The site on this target, a bacterial DUF4286 domain-containing protein, poses a mixed chemical problem. Its largely helical surface sets nonpolar side chains among polar and charged ones, so a binder must cover the greasy parts while leaving the polar groups a partner or access to water.

Target sequence: MATVLFMVKASIPKEKEEAFNRWYDEVHVPMFLQFNGAVSARRYKAILGEDKYQYLAMYELKDEATFQKLMDSDHFKALKADYDAKFGSVSERARVAYVQVFP

Starting nanobody (VHH): QLQLVETGGGLVKPGGSLRLSCVVSGFTVSSYVMAWVRQAPGKELEWVSSILSEVGFTYYEDSVKGRFTISTDNAKNTLYLQMSSLKPEDTAVYYCARAAFPPRGMGYWGQGTQVTVSS

Modelled complex:
């Protein structure tokens, strides 16, 4: 069954970075993973190249239908609203999603 | 110092009800994903329910939907699990936890409270 990789890139000023990472790891990711069909999450920090976004959250959803349900859900609206309330004024995001084509 | 203390377990007949409590100190229960997890004899840990009170969301494992209700009393910094229509399959040690995922591990756990559903 082809999975979906949902990726959220984020910028954060250095002075907010520690609080942002703690909240992201301890609150935001666990909340995301409560969505039915969310399989896993990992976070990465940029180490090569020039990228506006220092951090990447990588979420795996079990299939494309689940990803579409997520995008239309109150769960996702609440995730975005909480992010915006806490870090929206200092953090920018870019979202992309890919469907698995191999294996 | 973070502490989670579960109480309210016991022996109950099938069809009965029980309310588990988890008193939390050292952090604000409403600000984190809180969970109930259980372990039946000889079985792996099983996630039961989660809540993020600050955002108003609750989540339930399928076998307990409609029978169990997770909640918080934020003034008392306490997490609850109201269990009804209890079945022998619900027999387990129930743990209160602040949810975390790898690499942060399991987060913080209480010592557990025994629930036994038997005739």
């Amino acid at each position: 069954m082809a999975t979906v990789l949902f990726m959220v890139k984020a910028s954060i000023p250095k002075e907010k970075e520690e609080a942002f990472n703690r909240w992201y790891d301890e609150v935001h990711v666990p909340m995301f993973l409560q969505f039915n069909g969310a399989v896993s999450a990992r976070r990465y920090k940029a180490i090569l190249g020039e990228d506006k976004y220092q951090y990447l959250a990588m979420y795996e959803l079990k299939d494309e239908a689940t990803f579409q349900k997520l995008m239309d859900s109150d769960h996702f609206k609440a995730l975005k609203a909480d992010y915006d309330a806490k870090f929206g004024s200092v953090s920018e995001r870019a979202r992309v999603a890919y469907v698995q084509v191999f294996p | 110092q973070l502490q989670l203390v579960e109480t309210g377990g016991g022996l109950v007949k099938p069809g009965g009800s029980l309310r588990l409590s988890c008193v939390v100190s050292g952090f604000t229960v409403s600000s984190y994903v809180m969970a109930w997890v259980r372990q039946a004899p000889g079985k792996e840990l099983e996630w039961v329910s989660s809540i993020l009170s600050e955002v108003g969301f609750t989540y339930y494992e399928d076998s307990v939907k409609g029978r169990f209700t997770i909640s918080t009393d934020n003034a008392k910094n306490t997490l609850y699990l109201q269990m009804s229509s209890l079945k022998p399959e619900d027999t387990a040690v129930y743990y209160c936890a602040r949810a975390a995922f790898p690499p942060r591990g399991m987060g913080y756990w209480g010592q557990g409270t025994q629930v036994t559903v038997s005739s």

All structures and binding effects described here are computed, with none measured. Residues are numbered sequentially along each chain, not by an antibody scheme. Each trial mutates the reference, meaning the best binder so far. CDR1, CDR2 and CDR3 are its binding loops.

## Trial 1: Position 104

What does R104G do in CDR3?

Prediction: The modelled interaction is about as strong as before, and the starting design remains the reference. The arginine forms a salt bridge with target D25, whereas glycine makes no lasting contact. Binder W47, in the framework, gains packing against target Q34. Either the bridge adds little or the new contact offsets its loss.

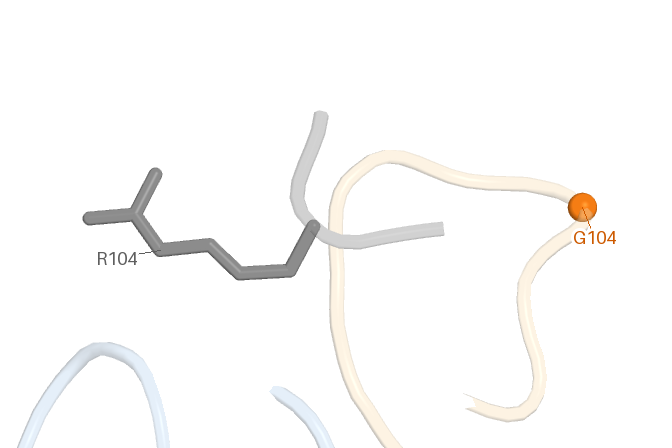
R104G with the old binder laid onto the new pose, old side chain gray and new orange; target residues, blue in close-ups, are too distant to appear here. The close-ups each come from a single predicted structure, whose polar contacts are dashed; the text follows the consensus of the predictions, so the two can differ.

## Trial 2: Positions 32, 50 and 57

How does Y32S+S50H+F57Y affect binding?

Prediction: The modelled interaction gets weaker, so the reference stays. Binder Y32 lies against target E26, S50 hydrogen-bonds to target Q34, and F57 contacts target M31, D74, H75 and A78. The variant cannot be placed reliably, and any of these mutations could be responsible.

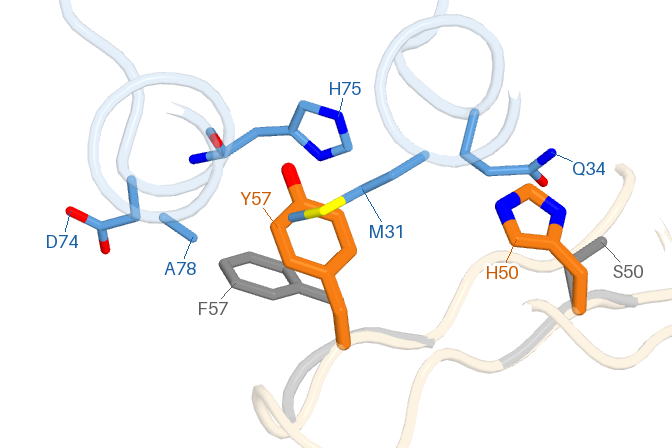
F57Y and S50H laid onto the earlier pose, with target M31, Q34, D74, H75 and A78.

## Trial 3: Position 57

What follows from F57Q in CDR2?

Prediction: This variant is predicted to bind more weakly and is dropped. The phenylalanine ring covers the patch around target M31, H75 and A78, while with glutamine no dependable binding arrangement emerges. A flexible, polar amide is probably a poor substitute for that broad nonpolar face.

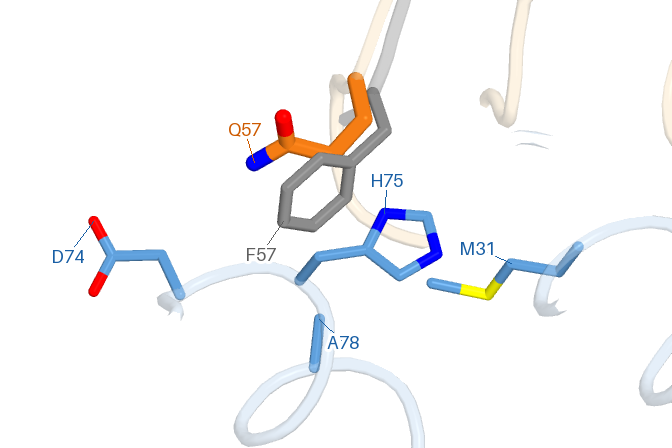
F57Q laid onto the earlier pose, beside target M31, D74, H75 and A78.

## Trial 4: Positions 32, 33 and 54

How does the binder fare with Y32K+V33S+E54Y?

Prediction: Weaker binding is expected, and the reference is unchanged. The mutations replace the ring beside target E26, the valine against target P30, M31 and Q34, and the glutamate paired with target K86. Lost nonpolar packing and lost charge pairing are both plausible causes, but the variant's placement is too uncertain to tell.

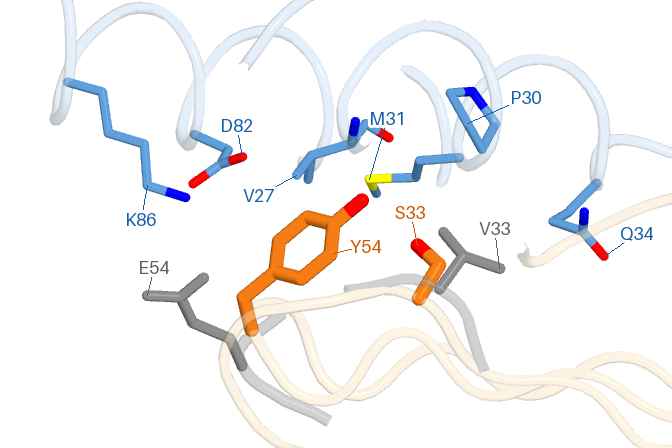
V33S and E54Y laid onto the earlier pose, with target residues including P30, M31, Q34 and K86.

## Trial 5: Position 101

What happens with F101A in CDR3?

Prediction: The modelled interaction gets stronger, and F101A is carried forward. Phenylalanine rests on target L33, whereas alanine only grazes target V29, P30 and L33. Such light contacts do not explain the gain, though removing the ring may let the loop settle more comfortably.

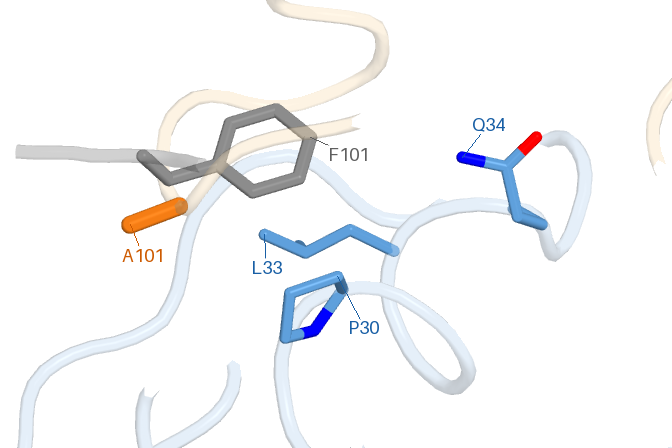
F101A beside target P30, L33 and Q34.

## Trial 6: Positions 100 and 103

What is the effect of A100L+P103A?

Prediction: The pair is predicted to bind more weakly and is not kept. Binder A100 brushes target P30, and leucine adds faint contact with target D25 and E26. Position 103 has no steady partner in either form. Although binder Y32 gains packing on target E26, and P102 on target L33, the cost may lie in bulk at 100 or in losing proline's backbone restraint.

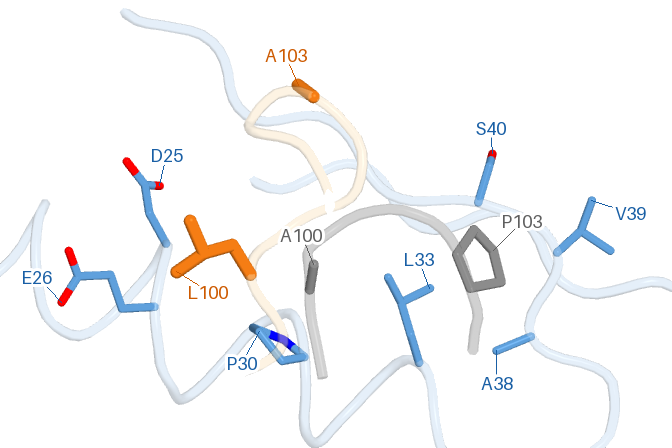
A100L+P103A with target residues including D25, E26, P30, L33 and V39.

## Trial 7: Position 99

How does A99L compare with the reference?

Prediction: Computed binding is essentially unchanged, so alanine stays. It lightly touches target P30 and Q34, while leucine packs against Q34. There seems to be room for the larger side chain, but no clear reward.

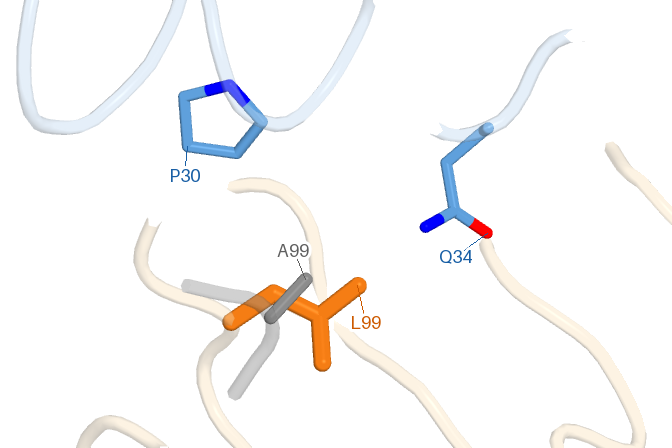
A99L beside target P30 and Q34.

## Trial 8: Positions 57 and 100

What does F57W+A100G do?

Prediction: This variant is predicted to bind more tightly and becomes the reference. Tryptophan keeps the phenylalanine's contacts with target M31, Q34 and H75 and also reaches A78. Glycine skims target P30 as alanine does, while binder V33 loses its packing there. The wider ring or a roomier, more flexible CDR3 could account for the gain.

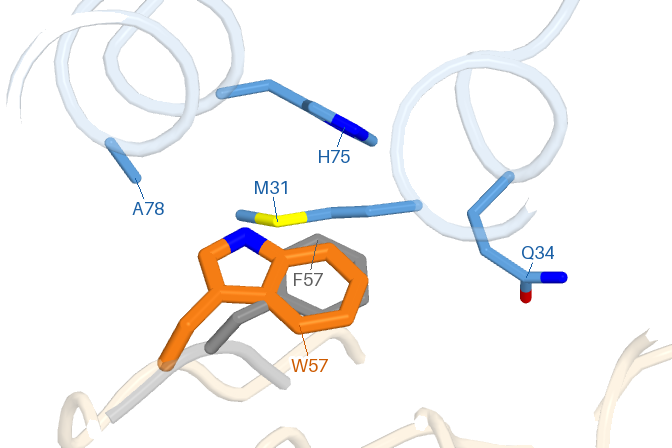
F57W with target M31, Q34, H75 and A78.

## Trial 9: Positions 33 and 100

Where does V33M+G100F lead?

Prediction: The modelled interaction gets much weaker, and neither mutation is kept. Binder V33 sits against target M31 and Q34, with binder G100 close to target P30. Both replacements are larger and may crowd this helix, although the variant yields no trustworthy pose to confirm it.

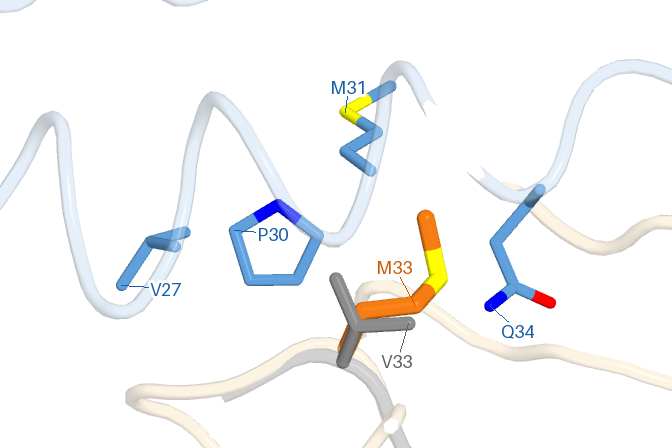
V33M laid onto the earlier pose, near target V27, P30, M31 and Q34.

## Trial 10: Positions 33 and 57

How does binding respond to V33L+W57F?

Prediction: Far weaker binding is expected, so the reference holds. Leucine still meets target M31, and phenylalanine meets target M31, H75 and A78, but both positions lose target Q34. Binder A101 also loses contact with target V29 and P30. Since phenylalanine serves at 57 in earlier references, leucine disturbing the fit is the likelier cause, though it is not tested alone.

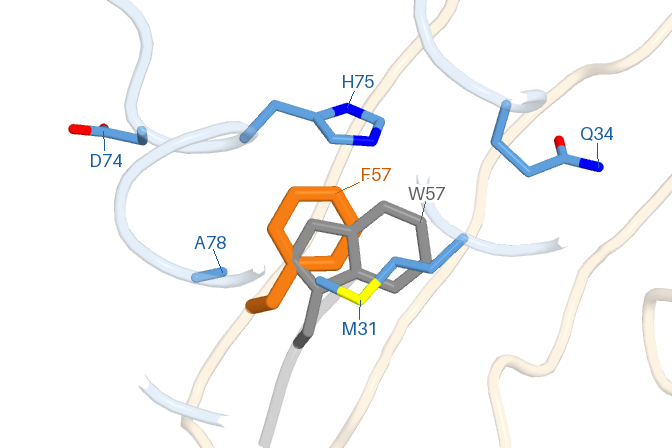
W57F with target M31, Q34, D74, H75 and A78.

## Trial 11: Position 55

What comes of V55Y in CDR2?

Prediction: The variant is predicted to bind much more weakly, and valine stays. Valine lies against target D82, whereas the tyrosine variant has no reliable placement. This single mutation suggests that the space beside that helix suits a compact side chain and cannot readily take a ring.

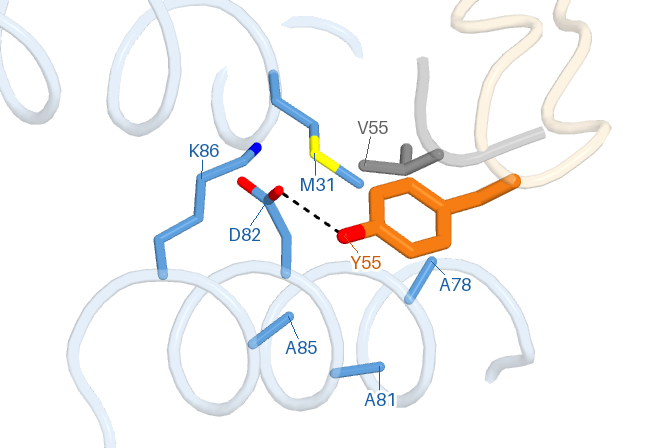
V55Y with target M31, A78, A81, D82, A85 and K86.

## Trial 12: Positions 57 and 100

What changes with W57E+G100W?

Prediction: Modelled binding weakens sharply, leaving the reference in place. Glutamate puts a charge where a ring covers target M31, Q34, H75 and A78, and tryptophan adds bulk where glycine just reaches target P30. The new contacts are uncertain, but burying a carboxylate or crowding the helix could each be costly.

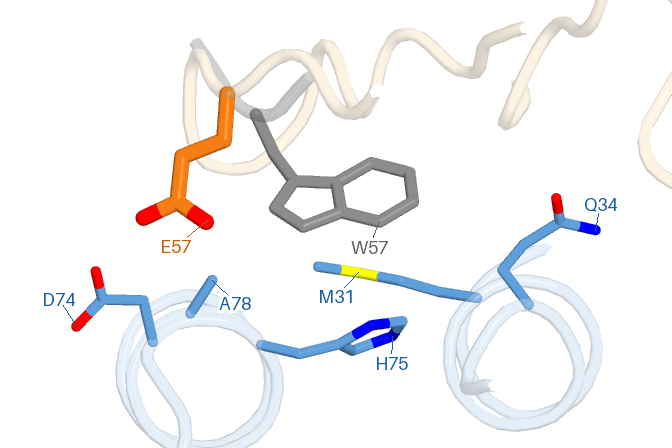
W57E laid onto the earlier pose, with target M31, Q34, D74, H75 and A78.

## Trial 13: Positions 54, 102, 104 and 106

How does E54S+P102E+R104G+M106A fare?

Prediction: The modelled interaction gets stronger, and all four mutations enter the reference. Serine trades the salt bridge to target K86 for a glancing contact, and glycine gives up arginine's slight touch on target D25. Position 102 still grazes target L33, and 106 has no steady contact before or after. Binder P103 now packs against target L33, while binder A101 leaves target V29 and P30. CDR3 may be seated better, but no single mutation can take the credit.

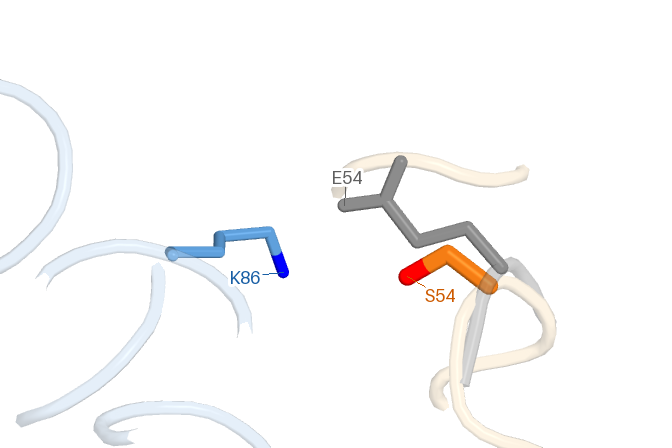
E54S beside target K86.

## Trial 14: Positions 32, 55, 59 and 102

What results from Y32N+V55Y+Y59W+E102Y?

Prediction: Much weaker binding is computed, and the set is discarded. In the reference, Y32 contacts target E26 and V27, V55 meets target D82, Y59 has no stable partner, and E102 brushes target L33. The variant's pose is unresolved. V55Y, damaging alone in trial 11, may be enough to explain this, so the other mutations cannot be judged.

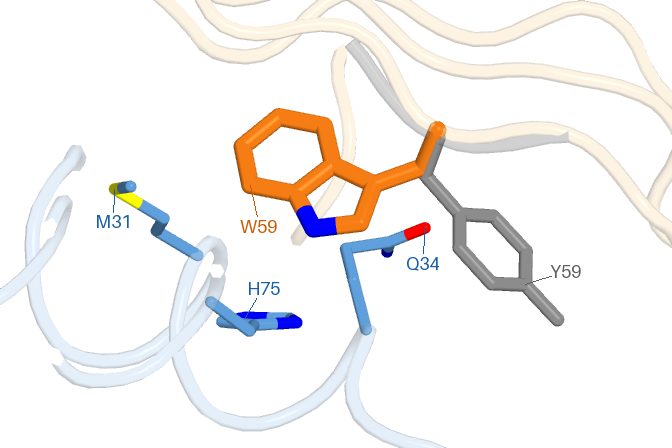
Y59W laid onto the earlier pose, near target M31, Q34 and H75.

## Trial 15: Positions 54, 57 and 104

What happens when S54E+W57F+G104R restores three starting residues?

Prediction: The result is predicted to bind more tightly and becomes the reference. Glutamate turns serine's faint touch on target K86 into a salt bridge, despite the like charge of target D82 nearby. Phenylalanine keeps target M31, Q34 and H75 but loses A78. Arginine, unlike glycine, just reaches target N36, and binder V33 regains target P30. The bridge may help, yet trial 13 improves while losing it, so its value is unsettled.

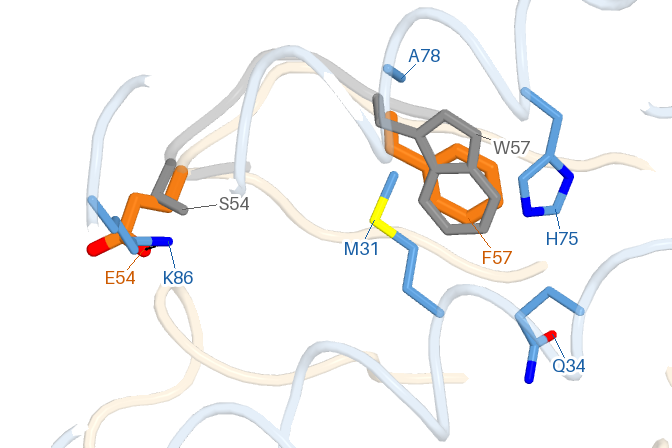
W57F and S54E with target M31, Q34, H75, A78 and K86.

## Trial 16: Positions 55, 98 and 102

What does V55H+R98K+E102F do?

Prediction: The modelled interaction gets far weaker, and the reference stands. Binder V55 rests against target D82, while binder R98 and E102 only skim target E26 and L33, respectively. No convincing pose emerges for the variant. A ring at 55 again seems a likely obstacle, though the other mutations may contribute.

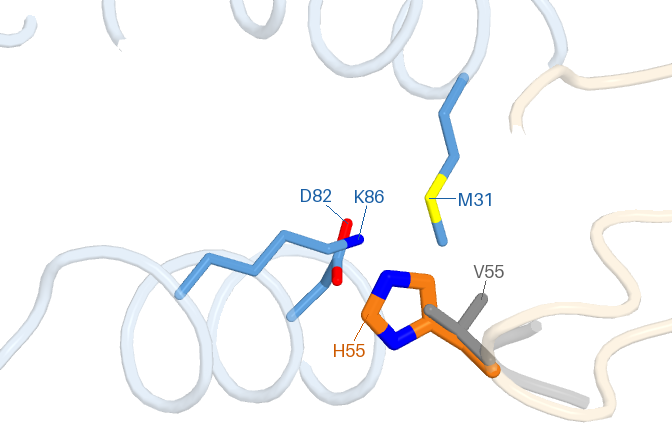
V55H laid onto the earlier pose, with target M31, D82 and K86.

## What the target favors

The best design overall comes from trial 15. It differs from the start by A100G+F101A+P102E+M106A, all in CDR3, and is predicted to bind much more tightly.

Final sequence: QLQLVETGGGLVKPGGSLRLSCVVSGFTVSSYVMAWVRQAPGKELEWVSSILSEVGFTYYEDSVKGRFTISTDNAKNTLYLQMSSLKPEDTAVYYCARAGAEPRGAGYWGQGTQVTVSS

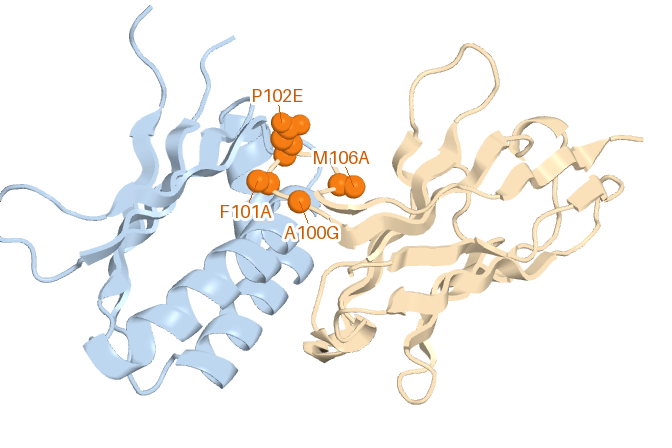
The final complex, with the target pale blue, the binder pale orange and side chains that differ from the start as orange spheres.

The predictions favor nonpolar cover for the target helix running from E26 to Q34. Binder Y32 lies on target E26 and V27, V33 on target P30, M31 and Q34, and L52 on target V27 and M31. An aromatic residue at 57, phenylalanine or tryptophan, spans target M31, Q34 and H75. Binder W47 and S50 supply hydrogen bonds to target Q34.

Around that core, the models favor a compact valine at 55 against target D82 and small residues at 100 and 101, with binder P103 resting on target L33 and V39. Binder E54 pairs with target K86, although neither this bridge nor arginine at 104 appears essential.

The predictions argue against glutamine at 57, tyrosine at 55 and phenylalanine at 101, each compared in isolation. With less certainty, because the evidence comes from combined mutations, they also disfavor glutamate at 57, histidine at 55, replacing valine at 33 and adding bulk at 100.